# Side-chain swaps in a nanobody against methylmalonyl-CoA mutase

The target was methylmalonyl-CoA mutase from unclassified Candidatus Rokubacteria.

Target sequence, possibly a single domain: MGTQVAARRIRVLLVKTGLDGHDRGVLVVAKALSHAGMEVIYGGLHLRPGQIAKVAAEESVDVVGLSSLSDNHRALVPRIMEELKKVGLDDVMVLLGGFIQDEDVPVMKAAGVAEVFGVGTRLEDIAKYIRTHVRPA

Starting nanobody, numbered sequentially along the chain: EVQLVESGGGLVQAGGSLRLSCAASGSTSRIYRRRWYRQAPGKQRELVASIIRGGSTSYVDSVKGRFTISRDNAENTLYLQMNSLKPEDTAVYYCWDQIAGELIIEYWGQGTQVTVSS

In silico complex, binder last:
Amino acid sequence: MGTQVAARRIRVLLVKTGLDGHDRGVLVVAKALSHAGMEVIYGGLHLRPGQIAKVAAEESVDVVGLSSLSDNHRALVPRIMEELKKVGLDDVMVLLGGFIQDEDVPVMKAAGVAEVFGVGTRLEDIAKYIRTHVRPA
Amino acid sequence: EVQLVESGGGLVQAGGSLRLSCAASGSTSRIYRRRWYRQAPGKQRELVASIIRGGSTSYVDSVKGRFTISRDNAENTLYLQMNSLKPEDTAVYYCWDQIAGELIIEYWGQGTQVTVSS
Repeated sequence: MGTQVAARRIRVLLVKTGLDGHDRGVLVVAKALSHAGMEVIYGGLHLRPGQIAKVAAEESVDVVGLSSLSDNHRALVPRIMEELKKVGLDDVMVLLGGFIQDEDVPVMKAAGVAEVFGVGTRLEDIAKYIRTHVRPA
Repeated sequence: EVQLVESGGGLVQAGGSLRLSCAASGSTSRIYRRRWYRQAPGKQRELVASIIRGGSTSYVDSVKGRFTISRDNAENTLYLQMNSLKPEDTAVYYCWDQIAGELIIEYWGQGTQVTVSS
């Protein structure tokens, strides 16, 4: 008799994974997703894979968005996926954005990334992708 | 509307086993993700195990190999088989269902107490 119900917005954790301190692109995406009606958590710079997974679990996110401008995604993405699995979140949508070489896209998808967005991607297309794919039909 | 009723909690010695059940009733056809969460005294609620439409499962590392999430779709019942229980597993365990739809809609049961004594 005490079943509780909650309706909520899609919750997205955005993280910059590169070693540089440039996060303007991630913050622009954060603003766009927020305007699209999503709840955005910006995880900041320099988070290690285990910290990313911990925040994702603590905030009960639906999506983890990773932004890479420093070409370290090949090493970091598999570690992040493994850490998400350790906390039981291997069913969370993981997106990768930034400068991603064409030959890396299939490697990232094989590692579990749902979609890769290049630097020229329109912000509206990212939001649309999330809304249409975060809940399987 | 979905209603969730947990059962199967209790007191058990370390090393023992319990099987939790969560019966779902109502408009259950749109449930696509089901989970068990737990909350120990003074701590935040944490994810334990998840199962999605299609049967794929996931677990927090601390319970892997010891706990098994499963479901009976004919009876709309979710299970958590808990083996090799440790005092650290002591918590209120909650059933959680997520409905497919335009919004994210989540249902929580009232919880069932599991106490593991050393």

All structures and effects on binding described here were computed, not measured.

## The surface around target residues G88 to D91

The first mutant carried R35Y, a swap predicted to be detrimental to binding. In the starting binder, R35 of CDR1 formed a salt bridge with target D91. The mutant could not be placed reliably on the target, plausibly because a neutral tyrosine could not replace that charge pair. The starting design remained the parent sequence.

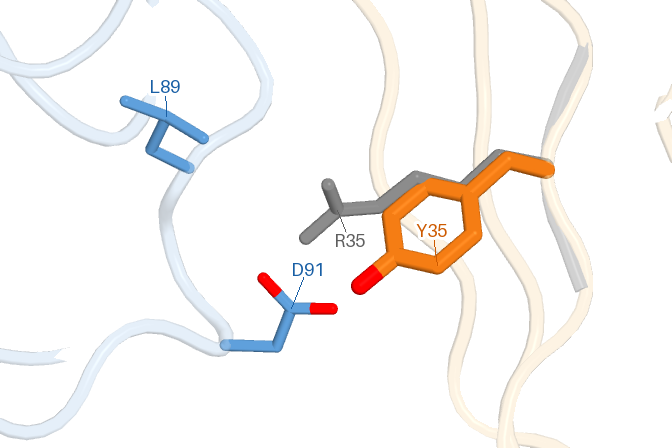
R35Y overlaid on the parent pose near target L89 and D91, with the old side chain gray, the new one orange and target residues blue. The close-ups each come from a single predicted structure, whose polar contacts are dashed; the text follows the consensus of the predictions, so the two can differ.

In this binder, S58G/G101D boosted predicted binding and was carried forward. S58 in CDR2 had rested against target G88, hydrogen bonding to its backbone and to target D90, whereas glycine only grazed D90. Position 101 in CDR3 made no lasting contact before or after. The contacts did not explain the gain, and neither swap could be credited alone.

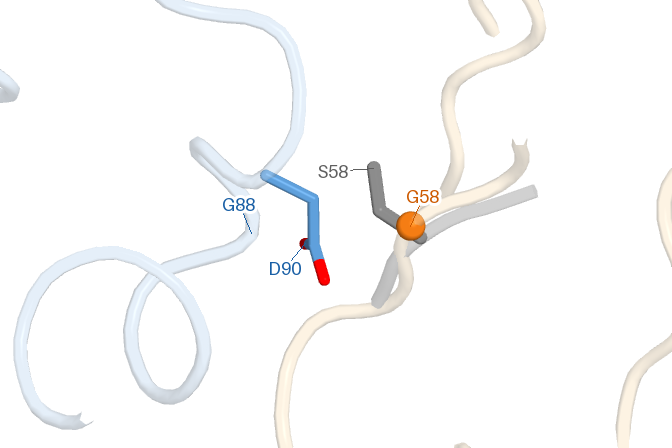
S58G beside target G88 and D90.

## The target's C-terminal tail and neighboring loops

With Y32H/G58F/A100V, the binder was predicted to grip the target far worse, and the swaps were discarded. In the parent sequence, Y32 of CDR1 lay against target R135 and P136, while A100 of CDR3 met target R135 through packing and a backbone hydrogen bond. The mutant had no dependable pose. Added bulk at position 58 or 100 may have crowded the interface, but the three effects could not be separated.

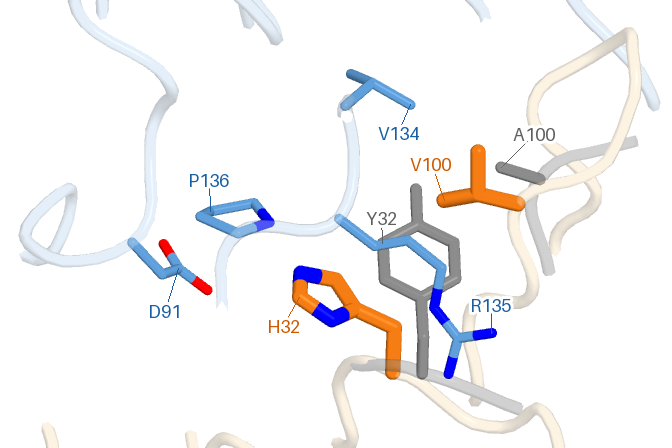
Y32H and A100V with target D91, V134, R135 and P136.

Y32D alone was beneficial for modelled binding and entered the parent sequence. Aspartate kept the contacts with target R135 and P136, so an aromatic ring appeared unnecessary, and its negative charge may have suited the nearby arginine. The adjacent binder residue, R33, gained a hydrogen bond to the backbone of target V134 while losing its packing against target D91.

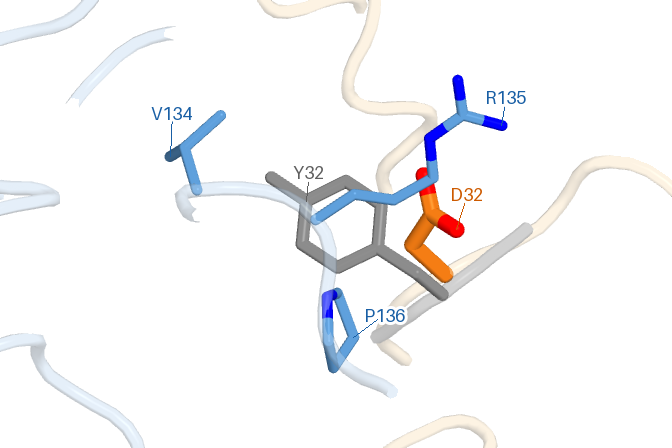
Y32D beside target V134, R135 and P136.

The CDR2 swap T57I raised computed binding and was also kept. Threonine and isoleucine each made only glancing contact with target D90, leaving the benefit of the more hydrophobic side chain unexplained.

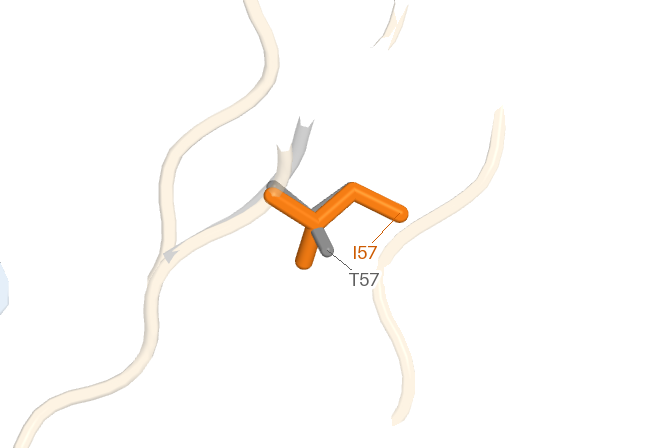
T57I, with no target residue near enough to be drawn.

With I52R/Q98H, the expected grip was far weaker, and the parent sequence stood. I52 in CDR2 had nestled against target D91 and P136, and Q98 in CDR3 had brushed target R8 and D62. No reliable complex emerged. A long arginine may have fitted poorly at position 52, although the histidine could also have been responsible.

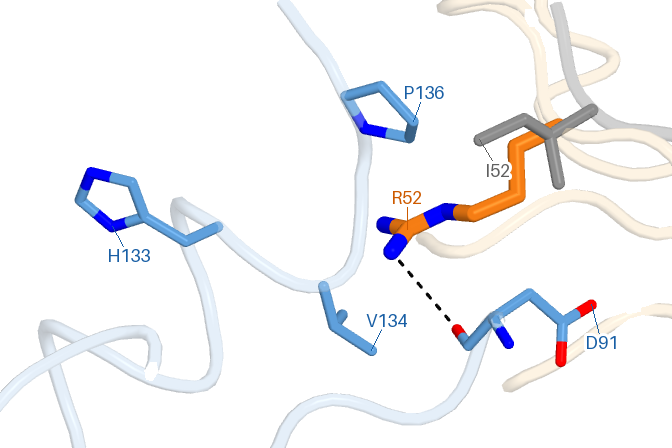
I52R among target D91, H133, V134 and P136.

For predicted binding, R33K/S56I/Q98R was beneficial, and all three swaps were retained. R33 had formed a salt bridge with target D91, bonded to the backbone of target V134 and touched target P136. Lysine instead lay against D91 and hydrogen bonded to its backbone. R98 now supplied a bond to the V134 backbone and added a salt bridge with target D62, which neutral glutamine could not make. In CDR2, I56 packed against target D90 where serine had made no stable contact, while binder D32 lost its packing with target R135. The new contacts plausibly outweighed the losses, though no swap was tested alone.

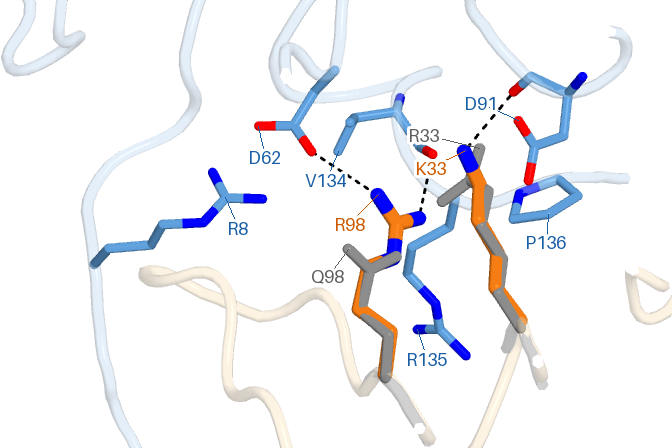
R33K and Q98R with target R8, D62, D91, V134, R135 and P136.

## CDR2 and the target loop at G88

The D32G/G58Y mutant showed greatly reduced binding in the prediction and was set aside. D32 had contacted target P136, and G58 had skimmed target G88 and D90. A tyrosine ring may have found no room against this loop, but the mutant's placement was uncertain and the loss of the aspartate may also have mattered.

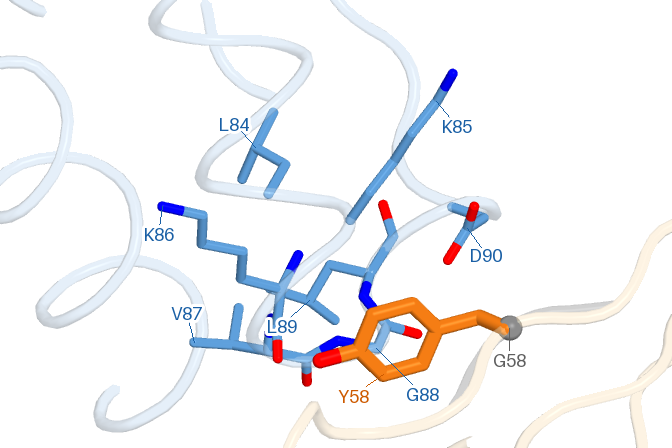
G58Y overlaid on the parent pose beside target L84, K85, K86, V87, G88, L89 and D90.

With S50R/A100Q, the modelled binder held the target far less well, and neither swap was kept. S50 in CDR2 had hydrogen bonded to the backbone of target G88, and A100 had sat against target R135. Both swaps put long side chains in place of small ones, suggesting crowding, although there was no trustworthy pose to confirm it.

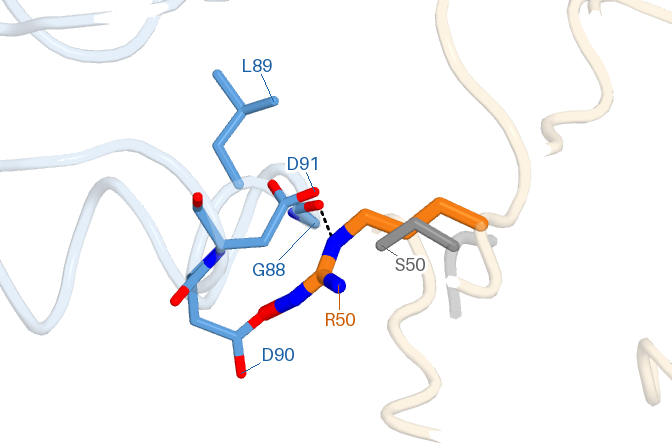
S50R near target G88, L89, D90 and D91.

Y59P was detrimental to computed binding and was dropped. The tyrosine had lightly touched target K85 to G88 and D90, whereas proline made no persistent contact. Binder I57 gained packing with target D91, but binder L47, S50 and I56 lost interactions with target L89, G88 and D90, respectively. Proline restricts the backbone and lacks an amide hydrogen, so these scattered losses suggested a distortion of CDR2 and its surroundings.

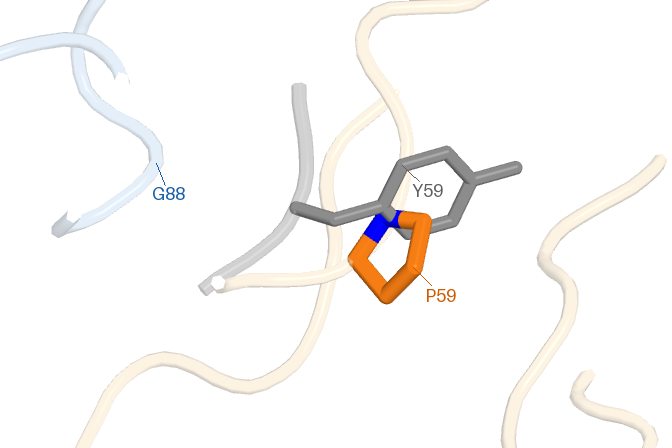
Y59P with target G88.

On its own, G58K sharply reduced predicted binding and was rejected. Where glycine had scarcely met the loop, lysine packed against target D90 and formed a salt bridge with it. However, binder K33 lost its hydrogen bond and packing with target D91, and framework L47 lost its packing with target L89. Accommodating a side chain here apparently displaced neighboring contacts at a cost the new charge pair did not repay.

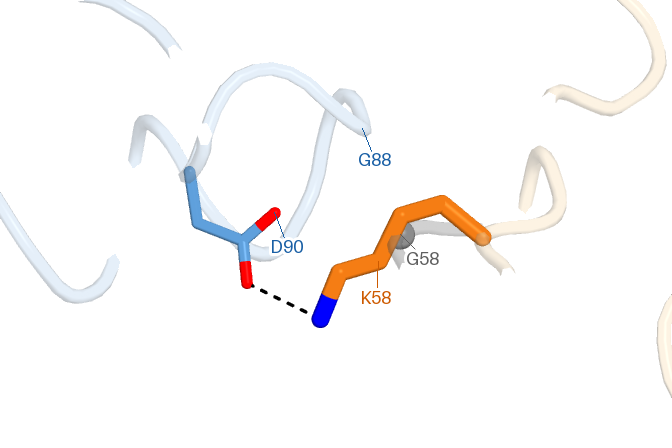
G58K beside target G88 and D90.

## CDR3 and the target's N-terminal strand

With I57R/E106Q, the binder was expected to grip far worse, so the parent sequence was unchanged. I57 had only grazed target D90, but E106 in CDR3 had paired backbone to backbone with target A6 and formed packing and a salt bridge with target R8. The mutant gave no convincing complex. Glutamine could in principle preserve the backbone bond but not the charge pair, a possible cause that could not be separated from I57R.

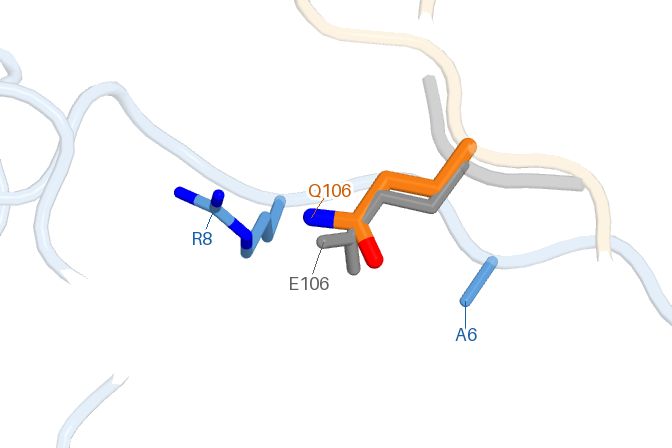
E106Q overlaid on the parent pose near target A6 and R8.

S50R/G58N/E106F was strongly detrimental to modelled binding and was likewise discarded. It removed the serine that bonded to target G88, added a side chain at position 58 and replaced the acidic partner of target R8 with a nonpolar ring. The binding mode was unresolved, and any of these changes could have contributed.

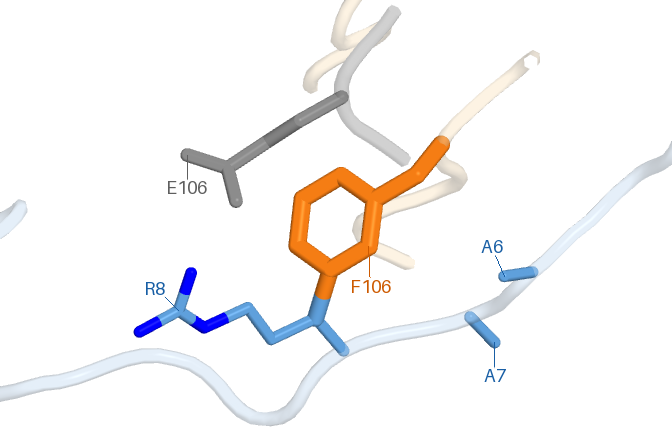
E106F with target A6, A7 and R8.

## Target residues V134 to A137

In this binder, A100E greatly lowered computed binding, and alanine was retained. Alanine had packed against target R135. Glutamate lay against target V134 instead and formed no salt bridge with the arginine, while binder I104 lost its packing with target D62. A need for a small residue would fit this result and those of the mutants containing valine or glutamine here.

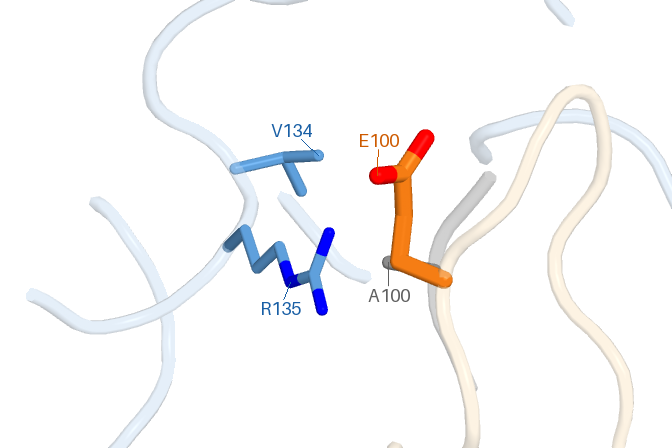
A100E beside target V134 and R135.

With I52T/G54N, the binder gripped the target better in the prediction, and both CDR2 swaps were adopted. Threonine preserved the contacts of isoleucine with target D91 and P136, and asparagine rested against target A137, which glycine had hardly reached. Farther away, framework Q110 gained a hydrogen bond to the backbone of target M1. A smaller, polar neighbor may have suited D91, or fuller contact with the tail may have helped.

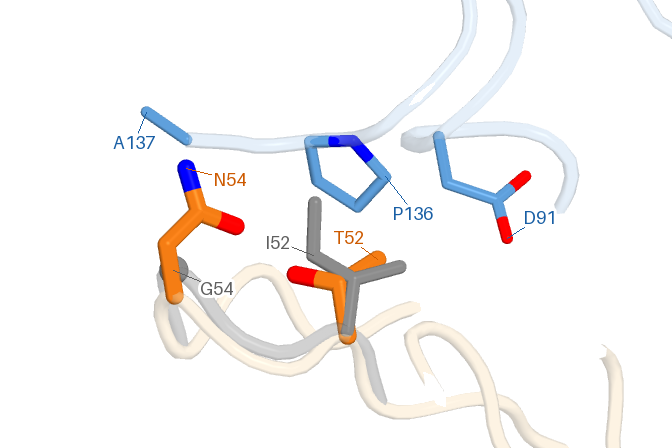
I52T and G54N with target D91, P136 and A137.

## The interface as a whole

The best design combined Y32D/R33K/I52T/G54N/S56I/T57I/S58G/Q98R/G101D. It was predicted to bind far better than the starting nanobody, with a confidently modelled interface.

Final sequence: EVQLVESGGGLVQAGGSLRLSCAASGSTSRIDKRRWYRQAPGKQRELVASITRNGIIGYVDSVKGRFTISRDNAENTLYLQMNSLKPEDTAVYYCWDRIADELIIEYWGQGTQVTVSS

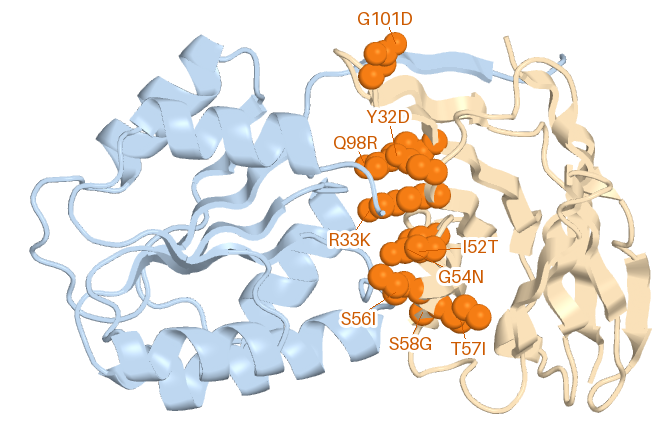
The whole final complex, with the target pale blue, the binder pale orange and side chains that differ from the start as orange spheres.

The predictions favored complementary charges at specific sites. In the final model, binder K33 and R35 formed salt bridges with target D91, binder R98 with target D62, and binder E106 with target R8. Binder I104, E106 and W108 also paired through their backbones with target R8, A6 and Q4, as they had from the start.

Along the target's C-terminal tail, the predictions favored compact binder residues: aspartate at 32, alanine at 100 and, as a pair, threonine at 52 and asparagine at 54. Near the target's G88 loop, they favored serine at 50, isoleucines at 56 and 57, and glycine at 58.

The swaps most clearly disfavored, each tested alone, were G58K and A100E, followed by R35Y and Y59P. Combined mutants argued less directly against arginine at 50 or 52, other bulky residues at 58 or 100, and loss of the acid at 106. Overall, the models favored keeping the closely set positions small and adding charge pairs only where the surrounding contacts could largely be preserved.